The target was DNA-directed RNA polymerase subunit alpha from Caballeronia.

Target sequence: MSEEQEPRPRPTRAALHLPRRICNALDRDGLRTIDQLLQVDREHLRTLPGLGPGSVTEIEVALALYGLALKDGGPNE

Starting antibody Fv, numbered sequentially along each chain: VH: QVQLVQSGAEVKKPGASVKVSCKASGYTFTNYFMHWVRQAPGQRPEWMGWIAHDPTYIKYSQKFQDRVNLTRDTSASTVFMELINLRFEDTAIYYCIRQYREMPWGQGTLVTVSS VL: EIVLTQSPLSLPVTLGQPASISCRSSQDQPPLFGYALLNWFQQRPGQSPRRLIYKSEDLTSGVPDRFSGSGSGTDFTLRISRVEAEDIGVYYCMQTQIPPLTFGQGTRLEIK

The predicted pose of the binder on its target:
């Protein structure tokens, strides 16, 4: 008998396990879901108060664990 | 066009090491992560790890973490995969794969381990 | 780690006919972000693989709409509504839902 996996709720950013400081900055800009986060690029995130270059990289690393990227993971040109 | 051009085939003895290069062009090198995957004859592809555009962020497969080292050289637009203490079962084609979008693969590098 | 089992491993088809490839996961992969993180790659003869489908059913830019993906949980399917000659090759599923990322064995599509 395989272990039953609980169905995951609607997409939220919580599954990325980002530090509180990063979550606070994203919340202030209204980026509460993964789908919302995937619609912004690196430059947008760099404009948010409380997000330095290291924080933006942490977001990208968390997404990459699941094969996801910010918007400017963009065209292959 | 996005291109990932890997170094040529290598023949190694057990216990040696190999370092495969993957030179990238046709995109902004510093915006993308790079994966490494290998495929032994008759086997499914097997993920080895990735290196971020910031080379201090690296993730290794638990199977390979003691023997694989990933690095990147931004000035040469090149990533490297080094595998040490080679064994016969390390005979495989090794691929770099750019993360995101189409996830293009390099052409592959055959590494043959034989005595 | 998650084992992905593809079937069939070899699929001969007639041009213009549909084709269907199955990928079954060893564990239930419920939607983590509202979608399954299951990908499909195509490797044409003599070429490097490229991604056709991500998030189970989303087509990569430039992929013809005769390709489609579906499924959730443990069962996923790649469909080609009308097989064309350029569709010959090997198809792999790949999941990133539960690390580490893993691949299926591949399915060889052949034209009769």
């Amino acid at each position: 008998m395989s272990e039953e996996q609980e169905p995951r709720p609607r997409p939220t950013r919580a599954a990325l396990h980002l530090p509180r400081r990063i979550c606070n900055a994203l919340d202030r800009d209204g980026l509460r879901t993964i789908d919302q986060l995937l619609q912004v690029d690196r430059e947008h995130l760099r404009t948010l108060p409380g997000l330095g270059p290291g924080s933006v990289t942490e977001i990208e690393v968390a997404l990459a664990l699941y094969g996801l990227a910010l918007k400017d993971g963009g065209p292959n040109e | 066009q996005v291109q990932l051009v890997q170094s040529g085939a290598e023949v190694k003895k057990p216990g040696a090491s190999v370092k495969v290069s993957c030179k990238a062009s046709g995109y902004t090198f510093t915006n993308y992560f790079m994966h490494w995957v290998r495929q032994a004859p008759g086997q499914r592809p097997e993920w080895m790890g990735w290196i971020a555009h910031d080379p201090t962020y690296i993730k290794y497969s638990q199977k390979f973490q003691d023997r694989v080292n990933l690095t990147r050289d931004t000035s040469a637009s090149t990533v490297f995969m080094e595998l040490i203490n080679l064994r016969f079962e390390d005979t495989a084609i090794y691929y770099c794969i750019r993360q995101y979008r189409e996830m293009p693969w390099g052409q592959g590098t055959l590494v043959t381990v034989s005595s | 780690e998650i084992v992905l089992t593809q079937s069939p491993l070899s699929l001969p088809v007639t041009l213009g006919q549909p084709a269907s490839i199955s990928c079954r996961s060893s564990q239930d992969q419920p939607p983590l972000f509202g979608y399954a993180l299951l990908n499909w790659f195509q490797q044409r003869p003599g070429q490097s693989p490229r991604r056709l489908i991500y998030k189970s059913e989303d087509l990569t830019s430039g992929v013809p709409d005769r390709f489609s993906g579906s499924g959730s949980g443990t069962d996923f399917t790649l469909r080609i509504s009308r097989v064309e000659a350029e569709d010959i090759g090997v198809y792999y599923c790949m999941q990133t839902q539960i690390p580490p990322l893993t691949f299926g064995q591949g399915t060889r599509l052949e034209i009769k």

All structures and outcomes here came from computation, not from measurement at the bench.

Heavy-chain Y27->D, in CDR-H1, probably impaired binding, according to the prediction. It traded an aromatic ring for a short acid, but neither version had a reliable placement on the target, so no contact explained the loss. The starting antibody remained the template, the best design so far and the base for the next swap.

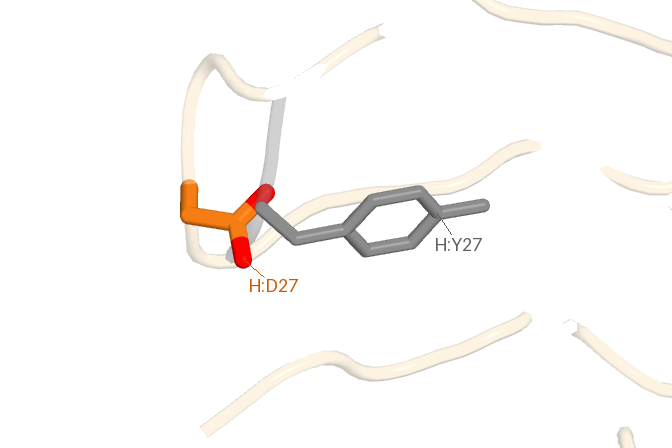
Heavy-chain Y27->D, with the old binder overlaid on the new pose, the old side chain gray and the new one orange; target residues, elsewhere blue, lay too far away to draw. Here and below, any dashes link polar atoms that lie close in one sampled model; the discussion ignores those that don't recur across predictions.

What heavy-chain H53->D did to predicted binding was reduce it. This put a negative charge in place of a CDR-H2 histidine. The binding position was uncertain before and after, leaving the cause unknown.

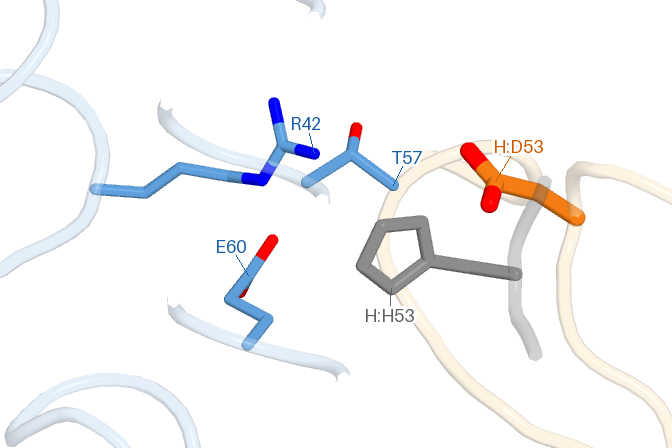
Heavy-chain H53->D with target R42, T57 and E60.

Where heavy-chain Y32->R was made, modelled affinity slipped. A CDR-H1 ring became a long, positively charged side chain, and the antibody still found no definite site.

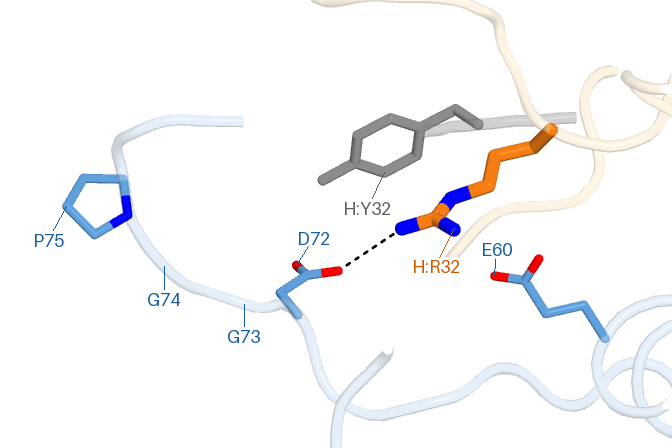
Heavy-chain Y32->R with target E60 and D72 through P75.

Light-chain L37->I, in CDR-L1, was predicted to weaken binding. Isoleucine matches leucine in size but branches nearer the backbone. Neither complex was certain enough to show why that mattered.

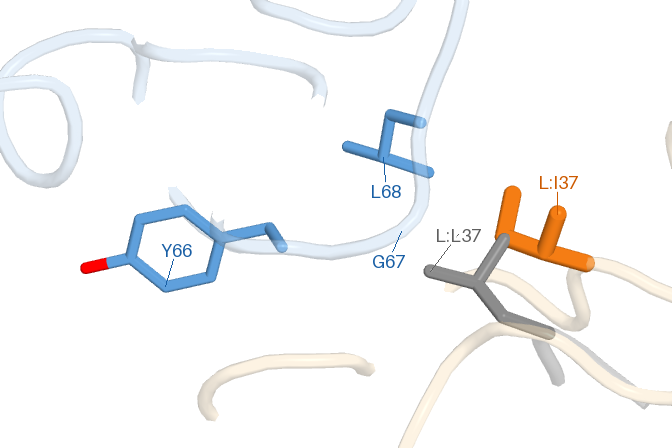
Light-chain L37->I with target Y66, G67 and L68.

The computed effect of light-chain Q27->Y on binding was essentially nil. Replacing a CDR-L1 amide with an aromatic ring left the placement unresolved, and the template stayed as it was.

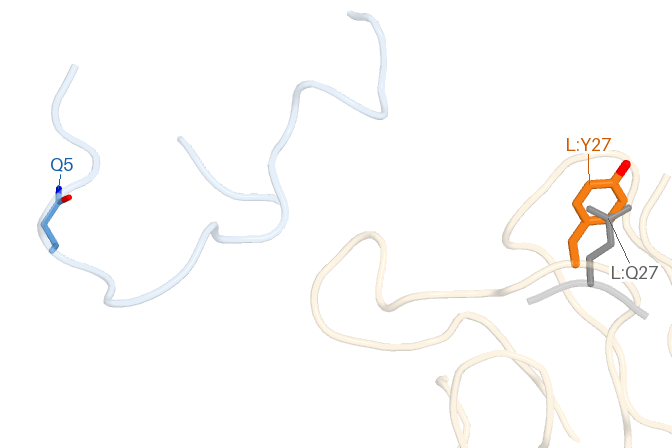
Light-chain Q27->Y with target Q5.

With heavy-chain Y27->Q/R98->S/R101->W and light-chain L37->M, predicted affinity was about preserved. This design removed two positive charges from CDR-H3 and altered CDR-H1 and CDR-L1, without settling on the target. The swaps might have been individually neutral or might have cancelled out, and none was kept.

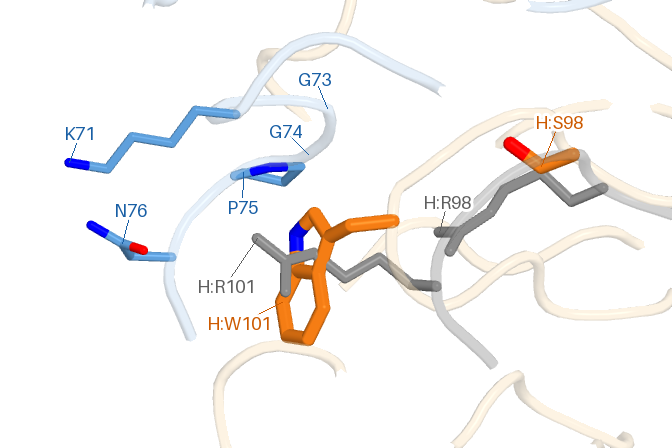
Heavy-chain R98->S/R101->W with target K71 and G73 through N76.

Heavy-chain F33->Y probably hurt binding, as modelled. It added only a hydroxyl to a CDR-H1 ring, and there were no trustworthy contacts to account for the cost.

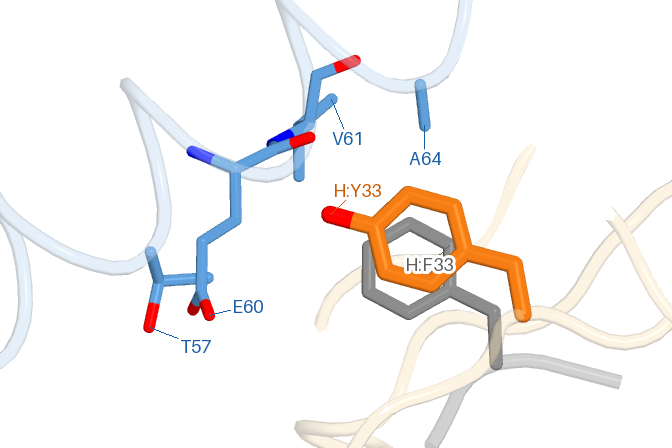
Heavy-chain F33->Y with target T57, E60, V61 and A64.

What heavy-chain Y32->W/Y57->D and light-chain Q27->L/P30->Y together did to predicted binding was lower it. They enlarged a ring in CDR-H1, put an acid in CDR-H2, and cost CDR-L1 an amide and a rigid proline. With the placement still in doubt, no single swap could be blamed.

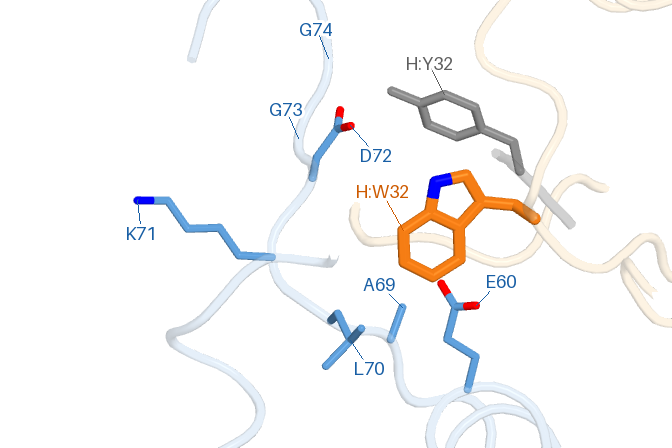
Heavy-chain Y32->W with target E60 and A69 through G74.

Where light-chain F33->W was made, expected affinity fell. The larger CDR-L1 ring brought no well-defined complex to interpret, and the starting antibody was still the template.

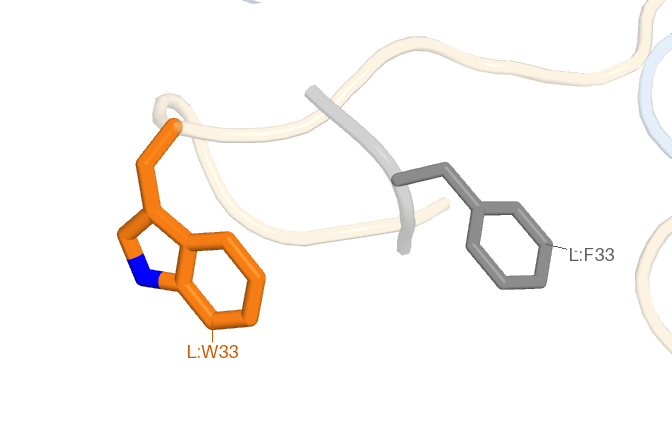
Light-chain F33->W, with the old binder overlaid on the new pose and no target residue near enough to draw.

Light-chain L101->F, in CDR-L3, was predicted to improve binding greatly. With leucine the antibody had lacked a dependable position, but now it had one, with the phenylalanine lying against target L65, Y66 and G67, where a helix gives way to a loop. A broad, flat ring plausibly covered these hydrophobic side chains and the exposed glycine backbone better than a branched chain could. This design became the template.

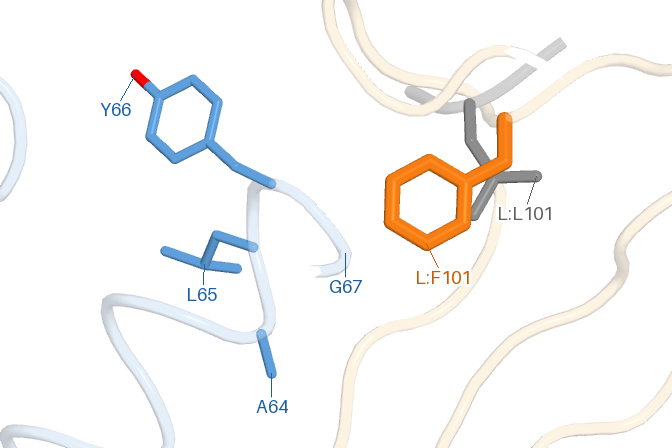
Light-chain L101->F with target A64, L65, Y66 and G67.

What light-chain T96->L did to modelled binding was reduce it sharply. This CDR-L3 threonine had hydrogen-bonded to the backbone of target Y66 and rested against target G67. With leucine, the complex was no longer reliably defined. Leucine is bulkier and has no hydroxyl, so the lost bond, crowding or both could have been responsible. Threonine stayed.

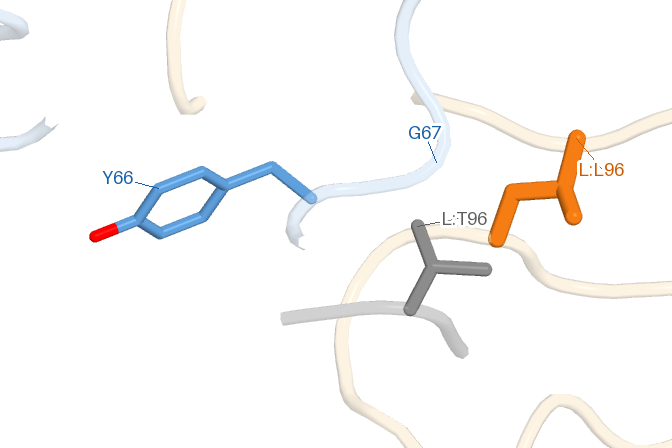
Light-chain T96->L with target Y66 and G67.

With heavy-chain Y32->H/Q99->H/Y100->R and light-chain F33->L, predicted affinity climbed. In CDR-H3, Q99 had only grazed target A64, L68 and A69, whereas H99 pressed against target A64 and G67 and hydrogen-bonded to the backbone of target L68. Heavy-chain Y100 had hydrogen-bonded to target E60 and leaned on target A69 and D72. The arginine kept only the contact with D72, but its positive charge added a salt bridge to that acid. In CDR-H1, position 32 exchanged a glancing contact with target D72 for one with target E77. In CDR-L1, L33 kept the contacts with target I34 and Y66 and added target A15.

Unchanged residues responded too. Heavy-chain R101 gained hydrogen bonds to the backbone of target L38 and A69 and contact with target K71. Heavy-chain W50 lost its bond to the backbone of target A64, and light-chain F101 lost touch with target Y66. The new polar contacts of CDR-H3 may have outweighed these losses, although no one swap could take the credit. All four entered the template.

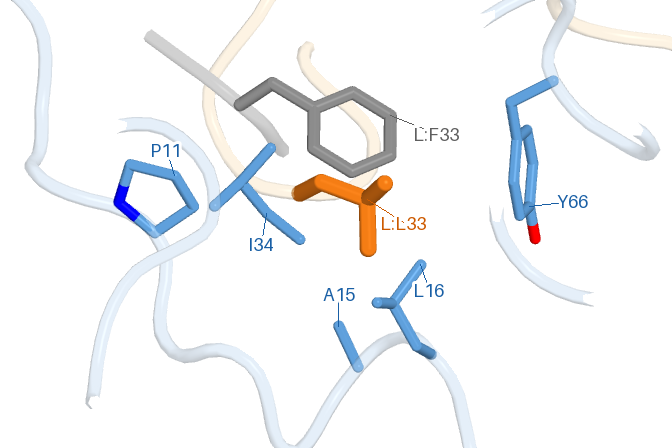
Light-chain F33->L with target P11, A15, L16, I34 and Y66.

Light-chain F101->I probably impaired binding severely, by the prediction. The CDR-L3 ring had covered target L65 and G67, and with isoleucine the antibody lost its settled position. Leucine had fared similarly, suggesting that this spot needed the size or flatness of a ring as well as hydrophobicity. The swap was dropped.

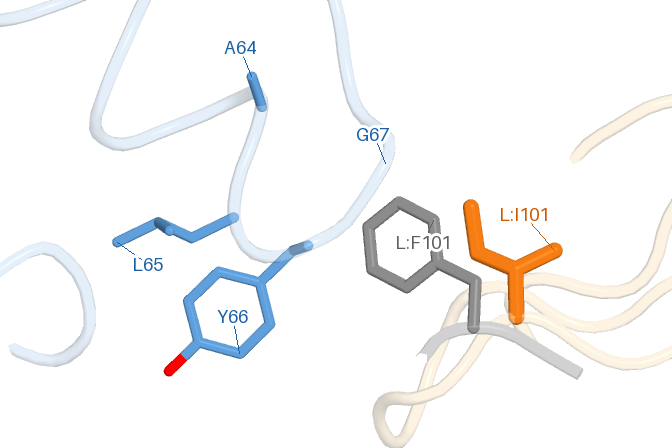
Light-chain F101->I with target A64 through G67.

The effect of light-chain F101->Y on computed binding was to weaken it. Tyrosine made a hydrogen bond to the backbone of target L65 but gave up phenylalanine's packing against target L65 and G67. A ring apparently sufficed to keep the antibody in place, while accommodating the hydroxyl may have pulled that ring off the surface. Phenylalanine was retained.

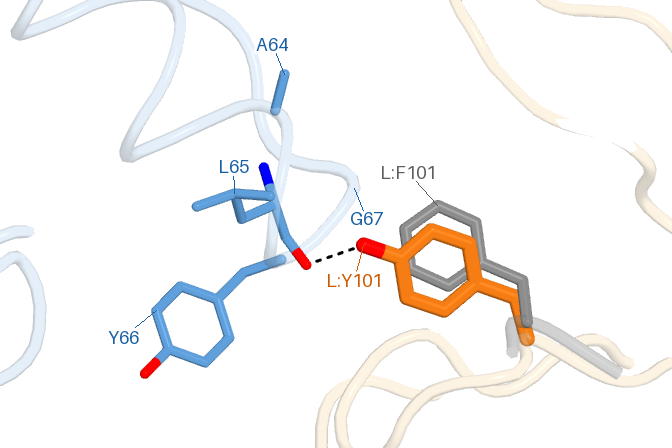
Light-chain F101->Y with target A64 through G67.

Where heavy-chain H53->W was made, predicted affinity dropped steeply. The CDR-H2 histidine had sat against target T57 and hydrogen-bonded to target E60, both on a helix, whereas tryptophan left no credible arrangement of the complex. Its double ring was perhaps too large to fit while keeping that bond. The template was unchanged.

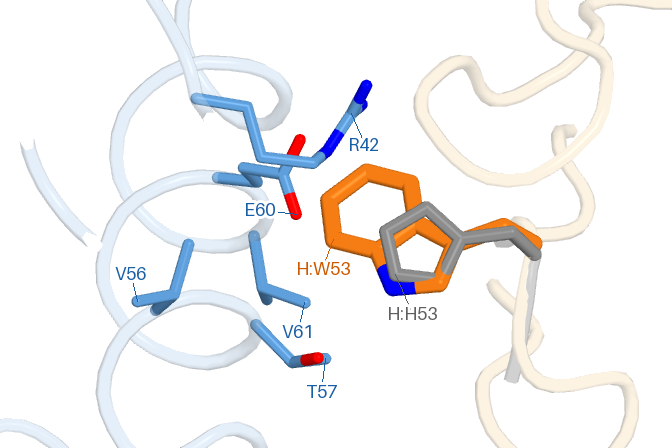
Heavy-chain H53->W, overlaid on the earlier design's pose, with target R42, V56, T57, E60 and V61.

Light-chain L33->F, restoring the original CDR-L1 residue, was predicted to strengthen binding. Leucine had touched target A15, I34 and Y66, and phenylalanine reached target L16 as well, presumably filling this hydrophobic patch more fully. Heavy-chain W50 regained its bond to the backbone of target A64 and light-chain F101 its contact with target Y66, while light-chain Y35 parted from target P11. The swap was carried forward. It also implied that the earlier four-swap gain had come from the heavy-chain changes as a group, in spite of the leucine.

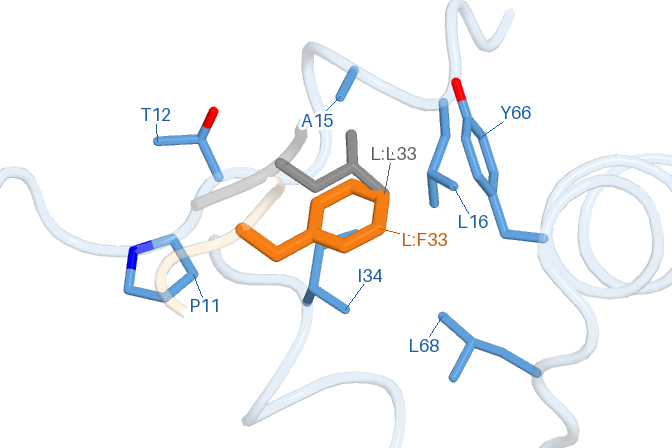
Light-chain L33->F with target P11, A15, L16, I34 and Y66.

What light-chain K55->R did to modelled binding was reduce it. The CDR-L2 lysine had formed a salt bridge with target D35 and lain against target L68. Arginine kept both interactions and also touched target L38, so the contacts did not explain the decline. Lysine stayed.

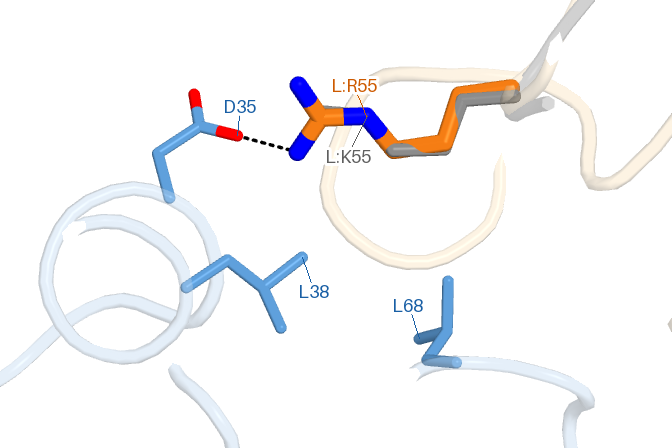
Light-chain K55->R with target D35, L38 and L68.

The best design overall carried heavy-chain Y32->H/Q99->H/Y100->R and light-chain L101->F. It had a confidently modelled interface and was predicted to bind far better than the starting antibody.

Final sequence: VH: QVQLVQSGAEVKKPGASVKVSCKASGYTFTNHFMHWVRQAPGQRPEWMGWIAHDPTYIKYSQKFQDRVNLTRDTSASTVFMELINLRFEDTAIYYCIRHRREMPWGQGTLVTVSS VL: EIVLTQSPLSLPVTLGQPASISCRSSQDQPPLFGYALLNWFQQRPGQSPRRLIYKSEDLTSGVPDRFSGSGSGTDFTLRISRVEAEDIGVYYCMQTQIPPFTFGQGTRLEIK

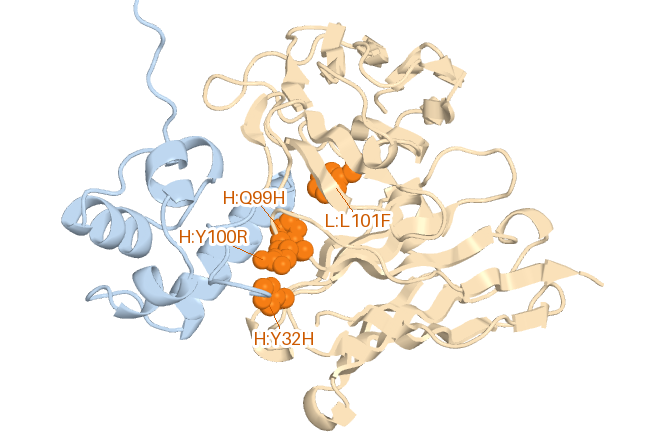
The whole final complex, with the target pale blue, the binder pale orange and the side chains that differ from the start as orange spheres.

Above all, the predictions favored a close fit around target A64 through L68, where the helix ends. That called for phenylalanine at light-chain 101, a small hydrogen-bonding threonine at light-chain 96, and phenylalanine at light-chain 33 to span target A15, L16, I34 and Y66. Along the helix, the rings of heavy-chain F33, W50 and Y57 gathered around target V61, and the compact heavy-chain H53 bonded to target E60.

Around that core, the predictions favored polar partners, with three heavy-chain residues supported only as a set: H32 bonding to target E77, H99 to the backbone of target L68, and R100 pairing with target D72. Heavy-chain R101 added bonds to the target backbone, and light-chain K55 paired with target D35.

The choices most clearly disfavored were leucine or isoleucine at light-chain 101, leucine at light-chain 96 and tryptophan at heavy-chain 53. Even conservative swaps that offered a new interaction, tyrosine at light-chain 101 and arginine at light-chain 55, lowered predicted affinity.